# A nanobody on the helical face of LP1G.18

A tyrosine flanked by charged residues sits in a short loop at an otherwise helical site on LP1G.18, a protein from Lysinibacillus. The neighbouring helices mix hydrophobic, polar and charged side chains.

Target, possibly a single domain: MILVINEKESAVLALHLAIMRKSYKKLIKRDYKARRDVLMQSYDYLLEMVKEAVESENEVNEVHLDELDREVLCAVLSSYVDKLGEIDLNEEMIEQLQTMKELELRCKELMQCEHETA

Starting nanobody: QVQLQESGGGLVQAGGSLRLSCAVSGSFSSLFIMDWYRQAPGKQRELVASLVLSRYSDYADSVKGRFTITRDNAKNTVYLQMNSLKPEDTAVYYCHAKSFFGLGDDPDDQYWGQGTQVTVSS

Predicted complex (target, then binder):
């Protein structure tokens, strides 16, 4: 599965994944020790791939996602969009929220794509 | 704003089955962890089943092999299928959820339902 992101989307996503990393790590620490490493590896893969997209000179980059990566990304985007929608935002953050909403929709559409049968 | 509402509790004879439902209003896709807890009279609330995303489930030893947690993203609902019920399963069952947004504006990233009574008679 492939997430296609442009330079602006890459920059916005990289920034907010970096900001949210501490909160994500705190969430998975409490009760899910056996799976914590896999969940953290998926988040850090997403962050690394998006950072590489920011550092590239390509106008568009492809990020390859497995099923877990897709689930983590969609949950992160949905949670962030919900919380930002509850507060007053300055003009810059309003634009970033709109970018995150578009990414959330794209991620949800990827979850609805046809799957190969096992 | 997320709200959780349990249903499906009731009176059942030992050896019977019951399915609890937890309907979610608000943002279902933001919920990273969905759990069921129970509390019997005079006891502390205990975790019964946990589901991370739609992928990883864990169970208390006392219910393994008898209880199954599932998530239906199309219906914004989490289920607890309870089979081979015992009198010891008698409790109020609570749906519980966590999102992972906790950037200081909301110190609590948890949501609780009101609970549903399950009574298992001999």
């Amino acid at each position: 599965m492939i997430l296609v992101i442009n330079e602006k989307e890459s920059a916005v996503l990289a920034l907010h994944l970096a900001i949210m990393r501490k909160s994500y790590k705190k969430l998975i620490k409490r009760d899910y020790k056996a799976r914590r490493d896999v969940l953290m590896q998926s988040y850090d893969y997403l962050l690394e791939m998006v950072k590489e997209a920011v550092e590239s000179e390509n106008e568009v980059n492809e990020v390859h996602l497995d099923e877990l990566d897709r689930e983590v990304l969609c949950a992160v985007l949905s949670s962030y969009v919900d919380k930002l929608g509850e507060i007053d935002l300055n003009e810059e953050m309003i634009e970033q929220l709109q970018t995150m909403k578009e990414l959330e929709l794209r991620c949800k559409e990827l979850m609805q794509c046809e799957h190969e049968t096992a | 704003q997320v709200q959780l509402q349990e249903s499906g509790g009731g009176l059942v004879q030992a050896g019977g089955s019951l399915r609890l439902s937890c309907a979610v209003s608000g943002s279902f896709s933001s919920l990273f962890i969905m759990d069921w807890y129970r509390q019997a009279p005079g006891k502390q609330r205990e975790l019964v089943a946990s589901l991370v995303l739609s992928r990883y489930s864990d169970y208390a030893d006392s219910v393994k092999g008898r209880f199954t947690i599932t998530r239906d993203n199309a219906k914004n609902t989490v289920y607890l299928q309870m089979n081979s019920l015992k009198p010891e399963d008698t409790a109020v069952y609570y749906c519980h959820a966590k999102s992972f947004f906790g950037l200081g504006d909301d110190p609590d990233d948890q949501y609780w339902g009101q609970g549903t009574q399950v009574t298992v008679s001999s």

All structures and outcomes here are computed, and real binding may differ. Numbering is sequential along each chain, not by an antibody scheme. Each variant is compared with its parent, the best design so far. Changed residues are the binder's, and their contact partners are the target's.

## Y56F, S57P, S99T

In CDR2, Y56 lies against target R35 and L39, and the S57 backbone hydrogen-bonds to R35. S99 in CDR3 grazes L27 and S79. The variant scores level with the parent, which stays. F56 keeps the packing, so the hydroxyl seems dispensable. So do the backbone bond and binder D58's salt bridge to R35, both lost.

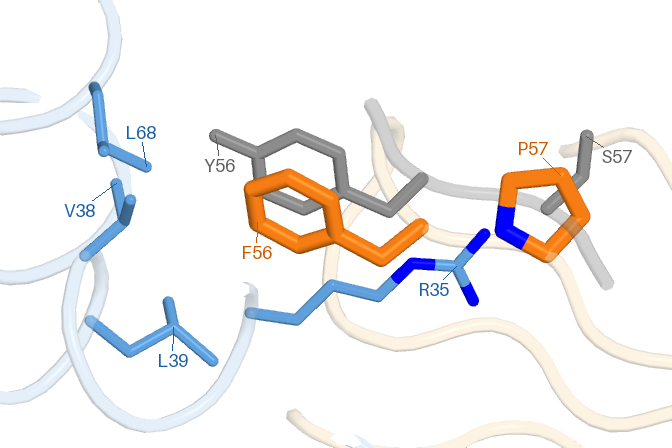
Y56F and S57P beside target R35 and L39, with old side chains gray, new ones orange and target residues blue. Here and below, any dashes link polar atoms that lie close in one sampled model; some don't hold up in repeat predictions, and the text doesn't count them.

## F32L, D58Q, G102A

F32 in CDR1 nestles among target Y24, L27, I28, L39 and A75. D58 pairs with R35, and G102 brushes S23. The changes are predicted to be severely damaging, leaving no reliable placement. Since the D58 bridge appears expendable, leucine underfilling the hydrophobic patch is a plausible cause.

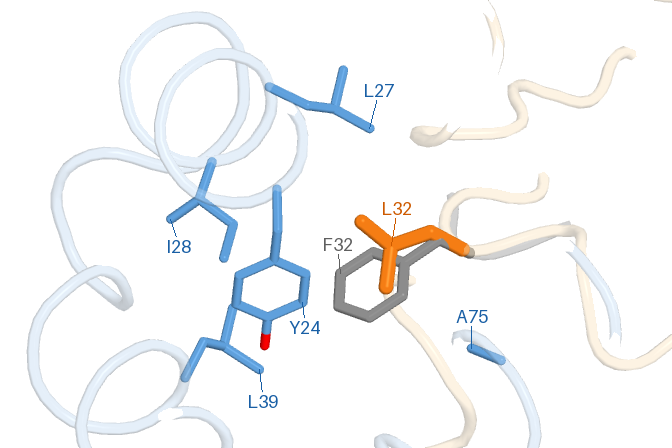
F32L among target Y24, L27, I28, L39 and A75.

## S29Y, Y56L, F100W

S29 hydrogen-bonds to target S78, Y56 covers R35 and L39, and F100 touches M20, Y24, L27, A75, V76 and S79. The set is predicted to be tolerated, without displacing the parent. Y29 reaches C74, K108 and M111, L56 preserves the packing, and W100 adds hydrogen bonds to S23 and S79. Lost contacts with target Y32 may offset these additions.

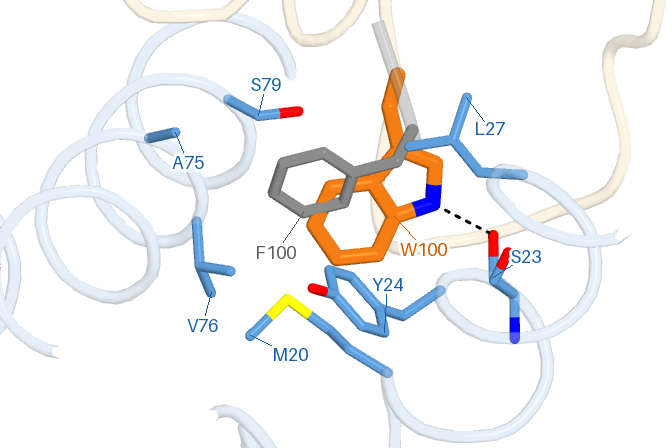
F100W near target M20, S23, Y24 and S79.

## S27D, S30A, L53N

S27 hydrogen-bonds to target D82, S30 rests on S78 and S79, and L53 leans on E71. By the model, this variant is far less likely to bind, and its position is unresolved. D27 might repel D82, while the other changes remove a hydroxyl and a nonpolar surface.

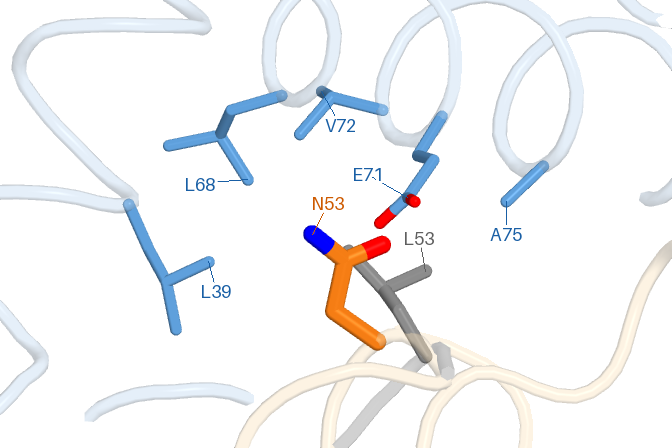
L53N, laid onto the parent's pose, near target E71 and V72.

## S30N, D35S, D58V

S30 sits against target S78 and S79, D35 hydrogen-bonds to Y32, and D58 pairs with R35. The variant scores far below the parent and finds no dependable orientation. S30 is replaced again, hinting that serine suits this spot, though the two removed charges could also matter.

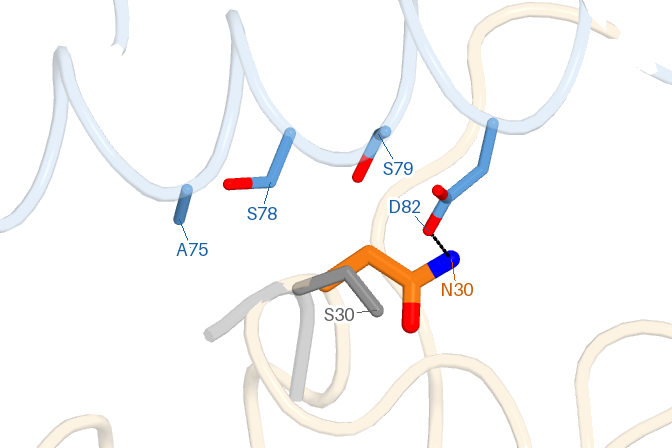
S30N beside target S78, S79 and D82.

## Y56F, S57D, D58E

All three parent residues meet target R35, through packing, a backbone bond and a salt bridge respectively. The model finds binding about equally likely, and the parent stays. F56 still covers R35, E58 retains the bridge, and D57 makes only glancing contact. The long, flexible arginine probably accommodates varied partners.

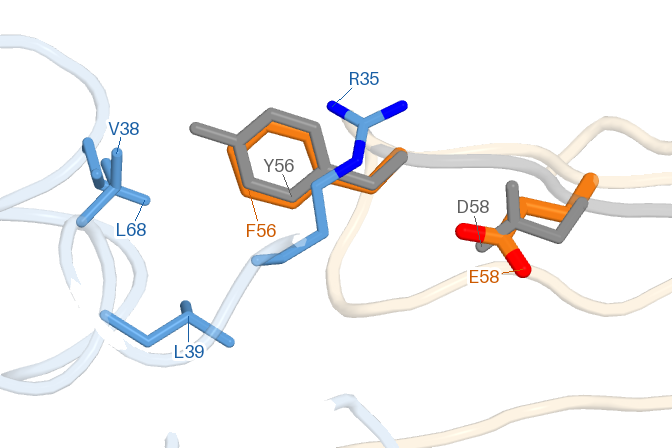
Y56F and D58E around target R35.

## R55Y, S57R, Y111L

R55 lies along target E67 and L68 and forms a salt bridge with E71. The S57 backbone binds R35, while Y111 has no lasting contact. This variant scores plainly below the parent. Y55 keeps the packing without the charge, and R57 keeps the backbone bond but brings a positive charge near R35. Poorer charge matching may be responsible.

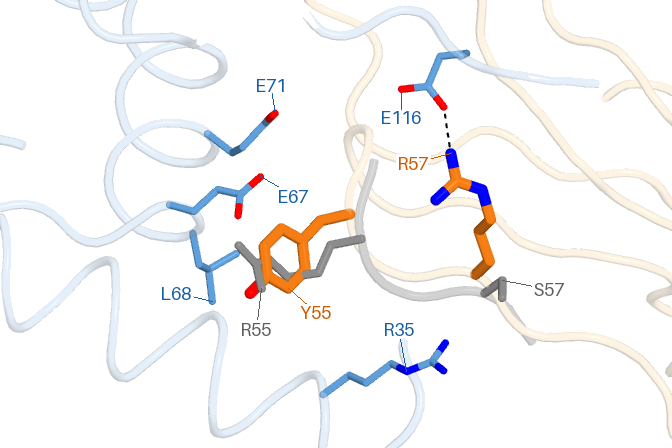
R55Y and S57R with target R35, E67 and E71.

## D35I, Y56E, Y111W

D35 hydrogen-bonds to target Y32, Y56 covers R35 and L39, and Y111 makes no stable contact. The changes are predicted to be tolerated but are not kept. I35 only skims Y32. E56 gains a salt bridge to R35, perhaps compensating as binder D58 loses its own and binder R55 loses its bridge to E71.

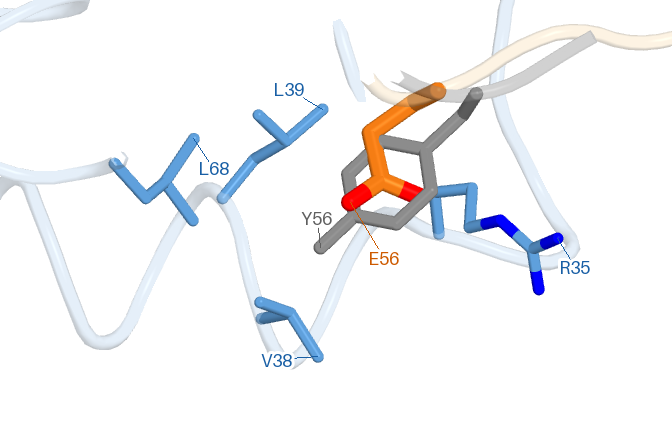
Y56E near target R35 and L39.

## S29A, F32Y, R55Y

S29 bonds to target S78, F32 occupies the patch around Y24 and L27, and R55 pairs with E71. Binding is far less likely, by the model, and no trustworthy complex emerges. Burying the new hydroxyl at binder position 32 may compound the loss of arginine.

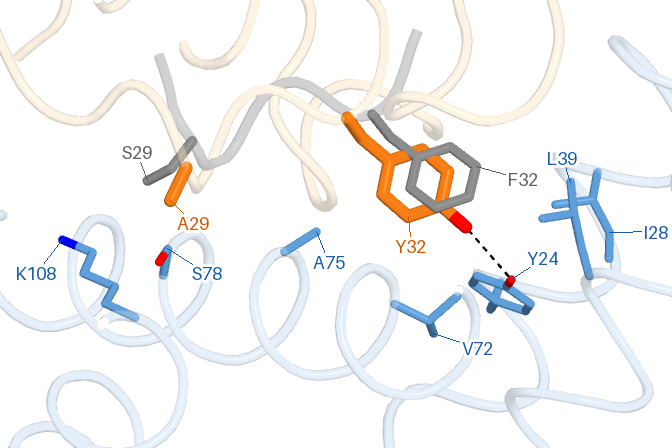
F32Y and S29A near target Y24, A75 and S78.

## F100V, D106T, D108T

In CDR3, F100 spans the target from M20 and Y24 to V76 and S79. D106 pairs with K83, and D108 has no regular partner. The combination is predicted to be highly advantageous and becomes the parent.

V100 retains M20, Y24 and L27, and its backbone bonds to S79. The T106 backbone bonds to S23, and T108 settles on S23 and L27. A smaller side chain and fewer charges may let the loop reseat. The S79 bond alone seems insufficient, since W100 also makes it.

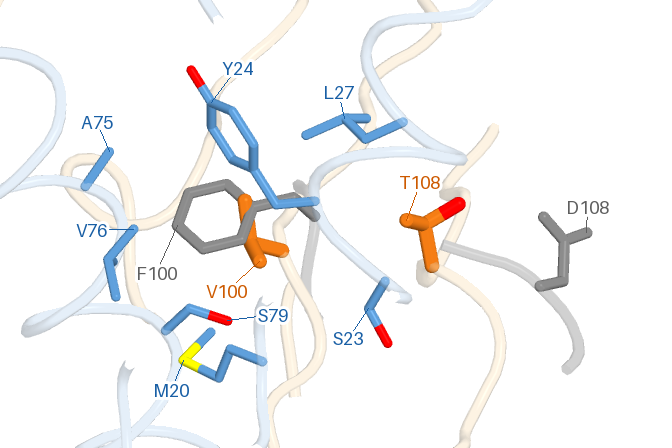
F100V and D108T near target S23, Y24, L27 and S79.

## F101N, T106D, P107G

F101 rests on target K83, the T106 backbone bonds to S23, and P107 has no persistent contact. The variant scores plainly above the parent and replaces it.

N101 hydrogen-bonds to S79, as binder S99 now does, and lies against Y80 and K83. The restored D106 keeps the S23 bond and pairs with K26, rather than its original partner K83. G107 scarcely meets the target, but its flexibility may help the loop make these polar contacts.

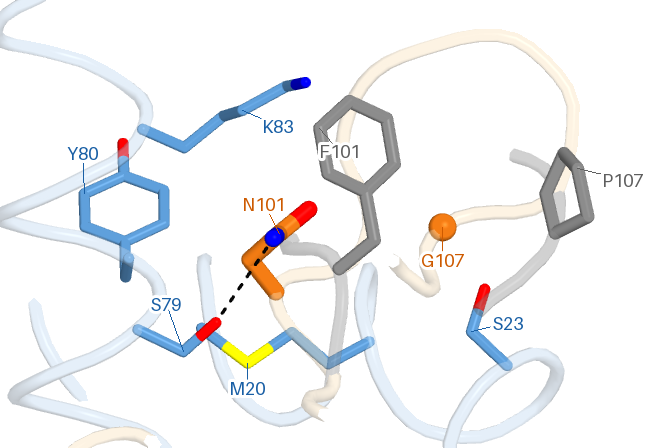
F101N and P107G near target S23, S79, Y80 and K83.

## L53M, S57L, T108I

L53 touches target E71 and V72, the S57 backbone binds R35, and T108 rests on L27. These changes are predicted to be very damaging. Yet all those contacts persist, and I108 adds K26. Binder D35 and S50 lose their polar links to target R30, but the contacts do not clearly explain so large a fall.

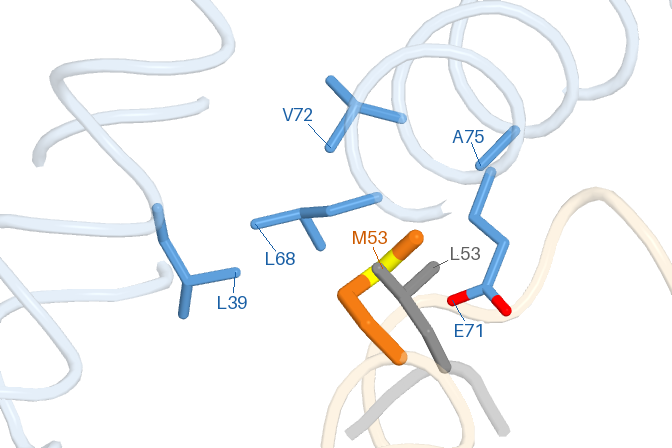
L53M beside target E71 and V72.

## S99D, L103I, D106S

S99 bonds to target S79, L103 covers Y80, K83 and L84, and D106 holds S23 and K26. The variant falls far below the parent in score. D99 pairs with K83 instead, I103 retains only K83, and S106 merely brushes K26. The links to target R30 also vanish. One new salt bridge apparently cannot replace this much contact.

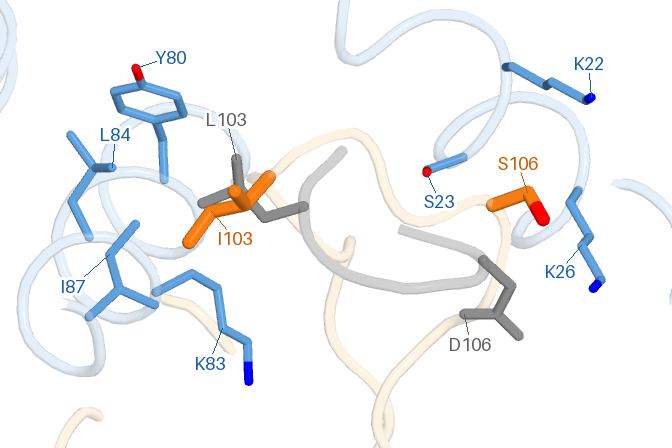
L103I and D106S with target K26, Y80, K83 and L84.

## S54A, S57A, D106E

S54 grazes target E71, the S57 backbone binds R35, and D106 holds S23 and K26. The variant is predicted to be tolerated, and the parent stays. The alanines make little or no contact. E106 pairs with K22 and bonds to K26 through its backbone, suggesting that either acid suits these lysines.

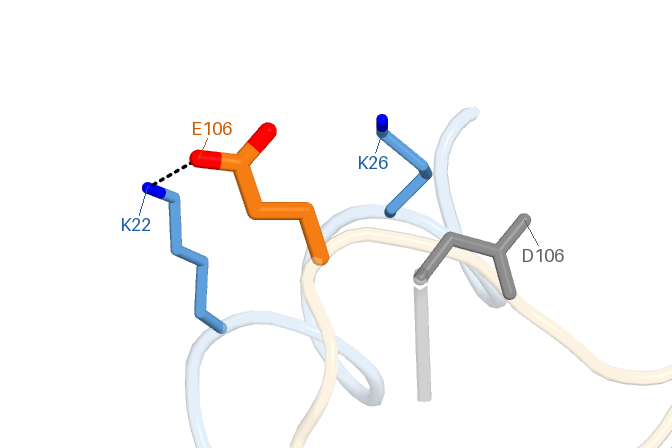
D106E beside target K22 and K26.

## V100F, N101F, G104F

V100 touches target S23, Y24 and L27, both it and N101 hydrogen-bond to S79, and G104 has no fixed partner. By the model, the variant is much less likely to bind. F100 adds M20 and V76, F101 adds L84, and F104 finds nothing. Binder residues 99 to 101 lose their S79 bonds, and binder L103 leaves Y80 and K83. The rings probably crowd the reseated loop.

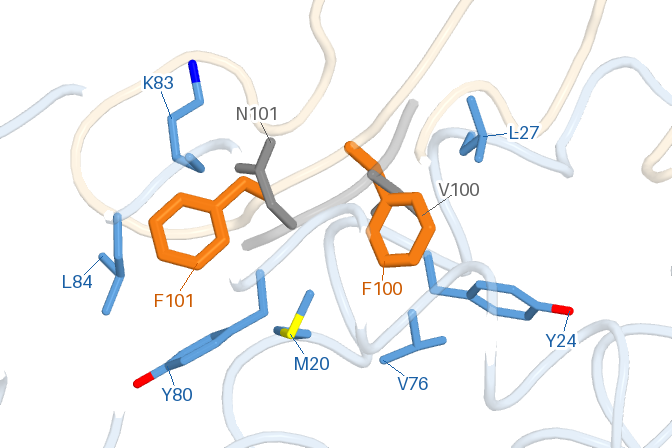
V100F and N101F near target M20, V76, Y80 and L84.

## F32L, L53F, S57G

F32 touches target Y24, L27, V72 and A75, L53 meets E71 and V72, and the S57 backbone binds R35. The variant scores far below the parent. L32 retains only Y24 and A75, F53 spreads onto L39, L68 and A75, and G57 loses the bond. The links to target R30 go too. A ring at 53 seemingly cannot substitute for one at 32.

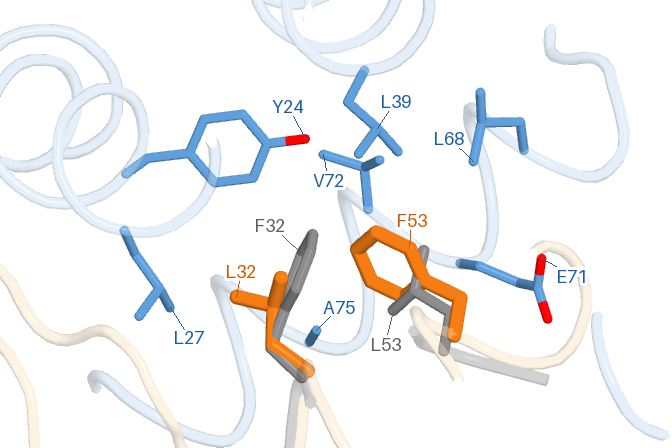
L53F and F32L among target Y24, L27, V72 and A75.

## S27N, R55N, V100L

S27 rests on target D82, R55 pairs with E67 and E71, and V100 sits on S23, Y24 and L27 while bonding to S79. The predicted effect is strongly damaging. N27 gains a bond to the S78 backbone, but N55 loses both salt bridges. L100 reaches M20 and V76 and forfeits the S79 bond. Lost charge pairing and a displaced loop may both contribute.

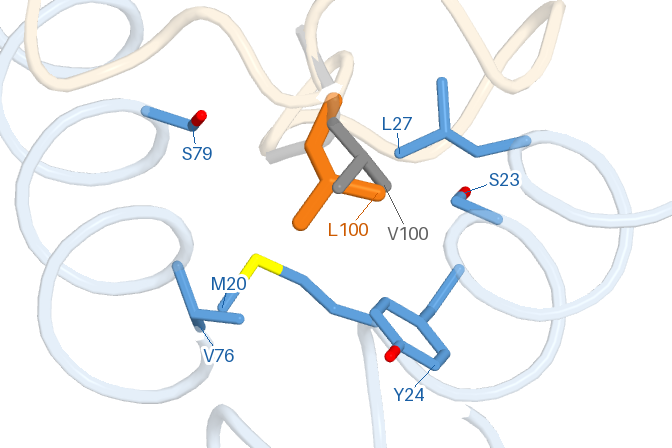
V100L near target M20, V76 and S79.

## What this target asks of a binder

The best design carries F100V, F101N, P107G and D108T. It scores far above the starting nanobody, with a confidently modelled interface.

Final sequence: QVQLQESGGGLVQAGGSLRLSCAVSGSFSSLFIMDWYRQAPGKQRELVASLVLSRYSDYADSVKGRFTITRDNAKNTVYLQMNSLKPEDTAVYYCHAKSVNGLGDDGTDQYWGQGTQVTVSS

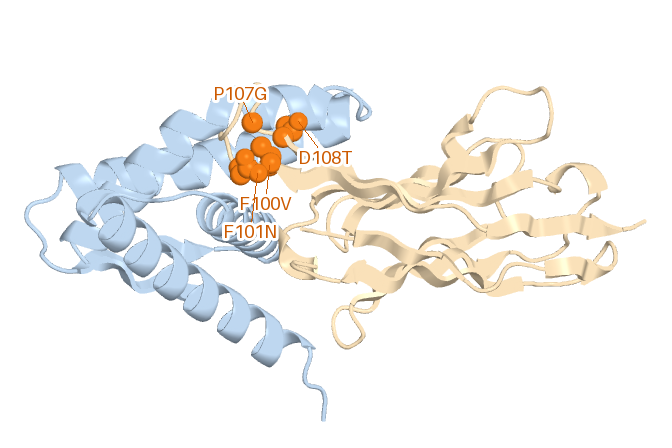
The final complex, with the target pale blue, the binder pale orange and side chains that differ from the start as orange spheres.

No change is tested alone, so each preference is an inference. The predictions favor phenylalanine at binder position 32 for the patch around target Y24, L27 and A75. They also favor retaining binder S30 against target S78 and S79, L53 against V72, and R55 against the acidic E67 and E71.

In CDR3, they favor a compact valine at 100, asparagine at 101 for target S79, and leucine at 103 over Y80 and L84. These go with an acid at 106 for target K22 or K26, glycine at 107 and threonine at 108 against L27. Binder positions 56 and 57, facing target R35, appear more permissive.

The predictions argue against replacing binder F32, removing the charge at 55, or adding bulk to the reshaped CDR3, even where larger side chains touch more of the target.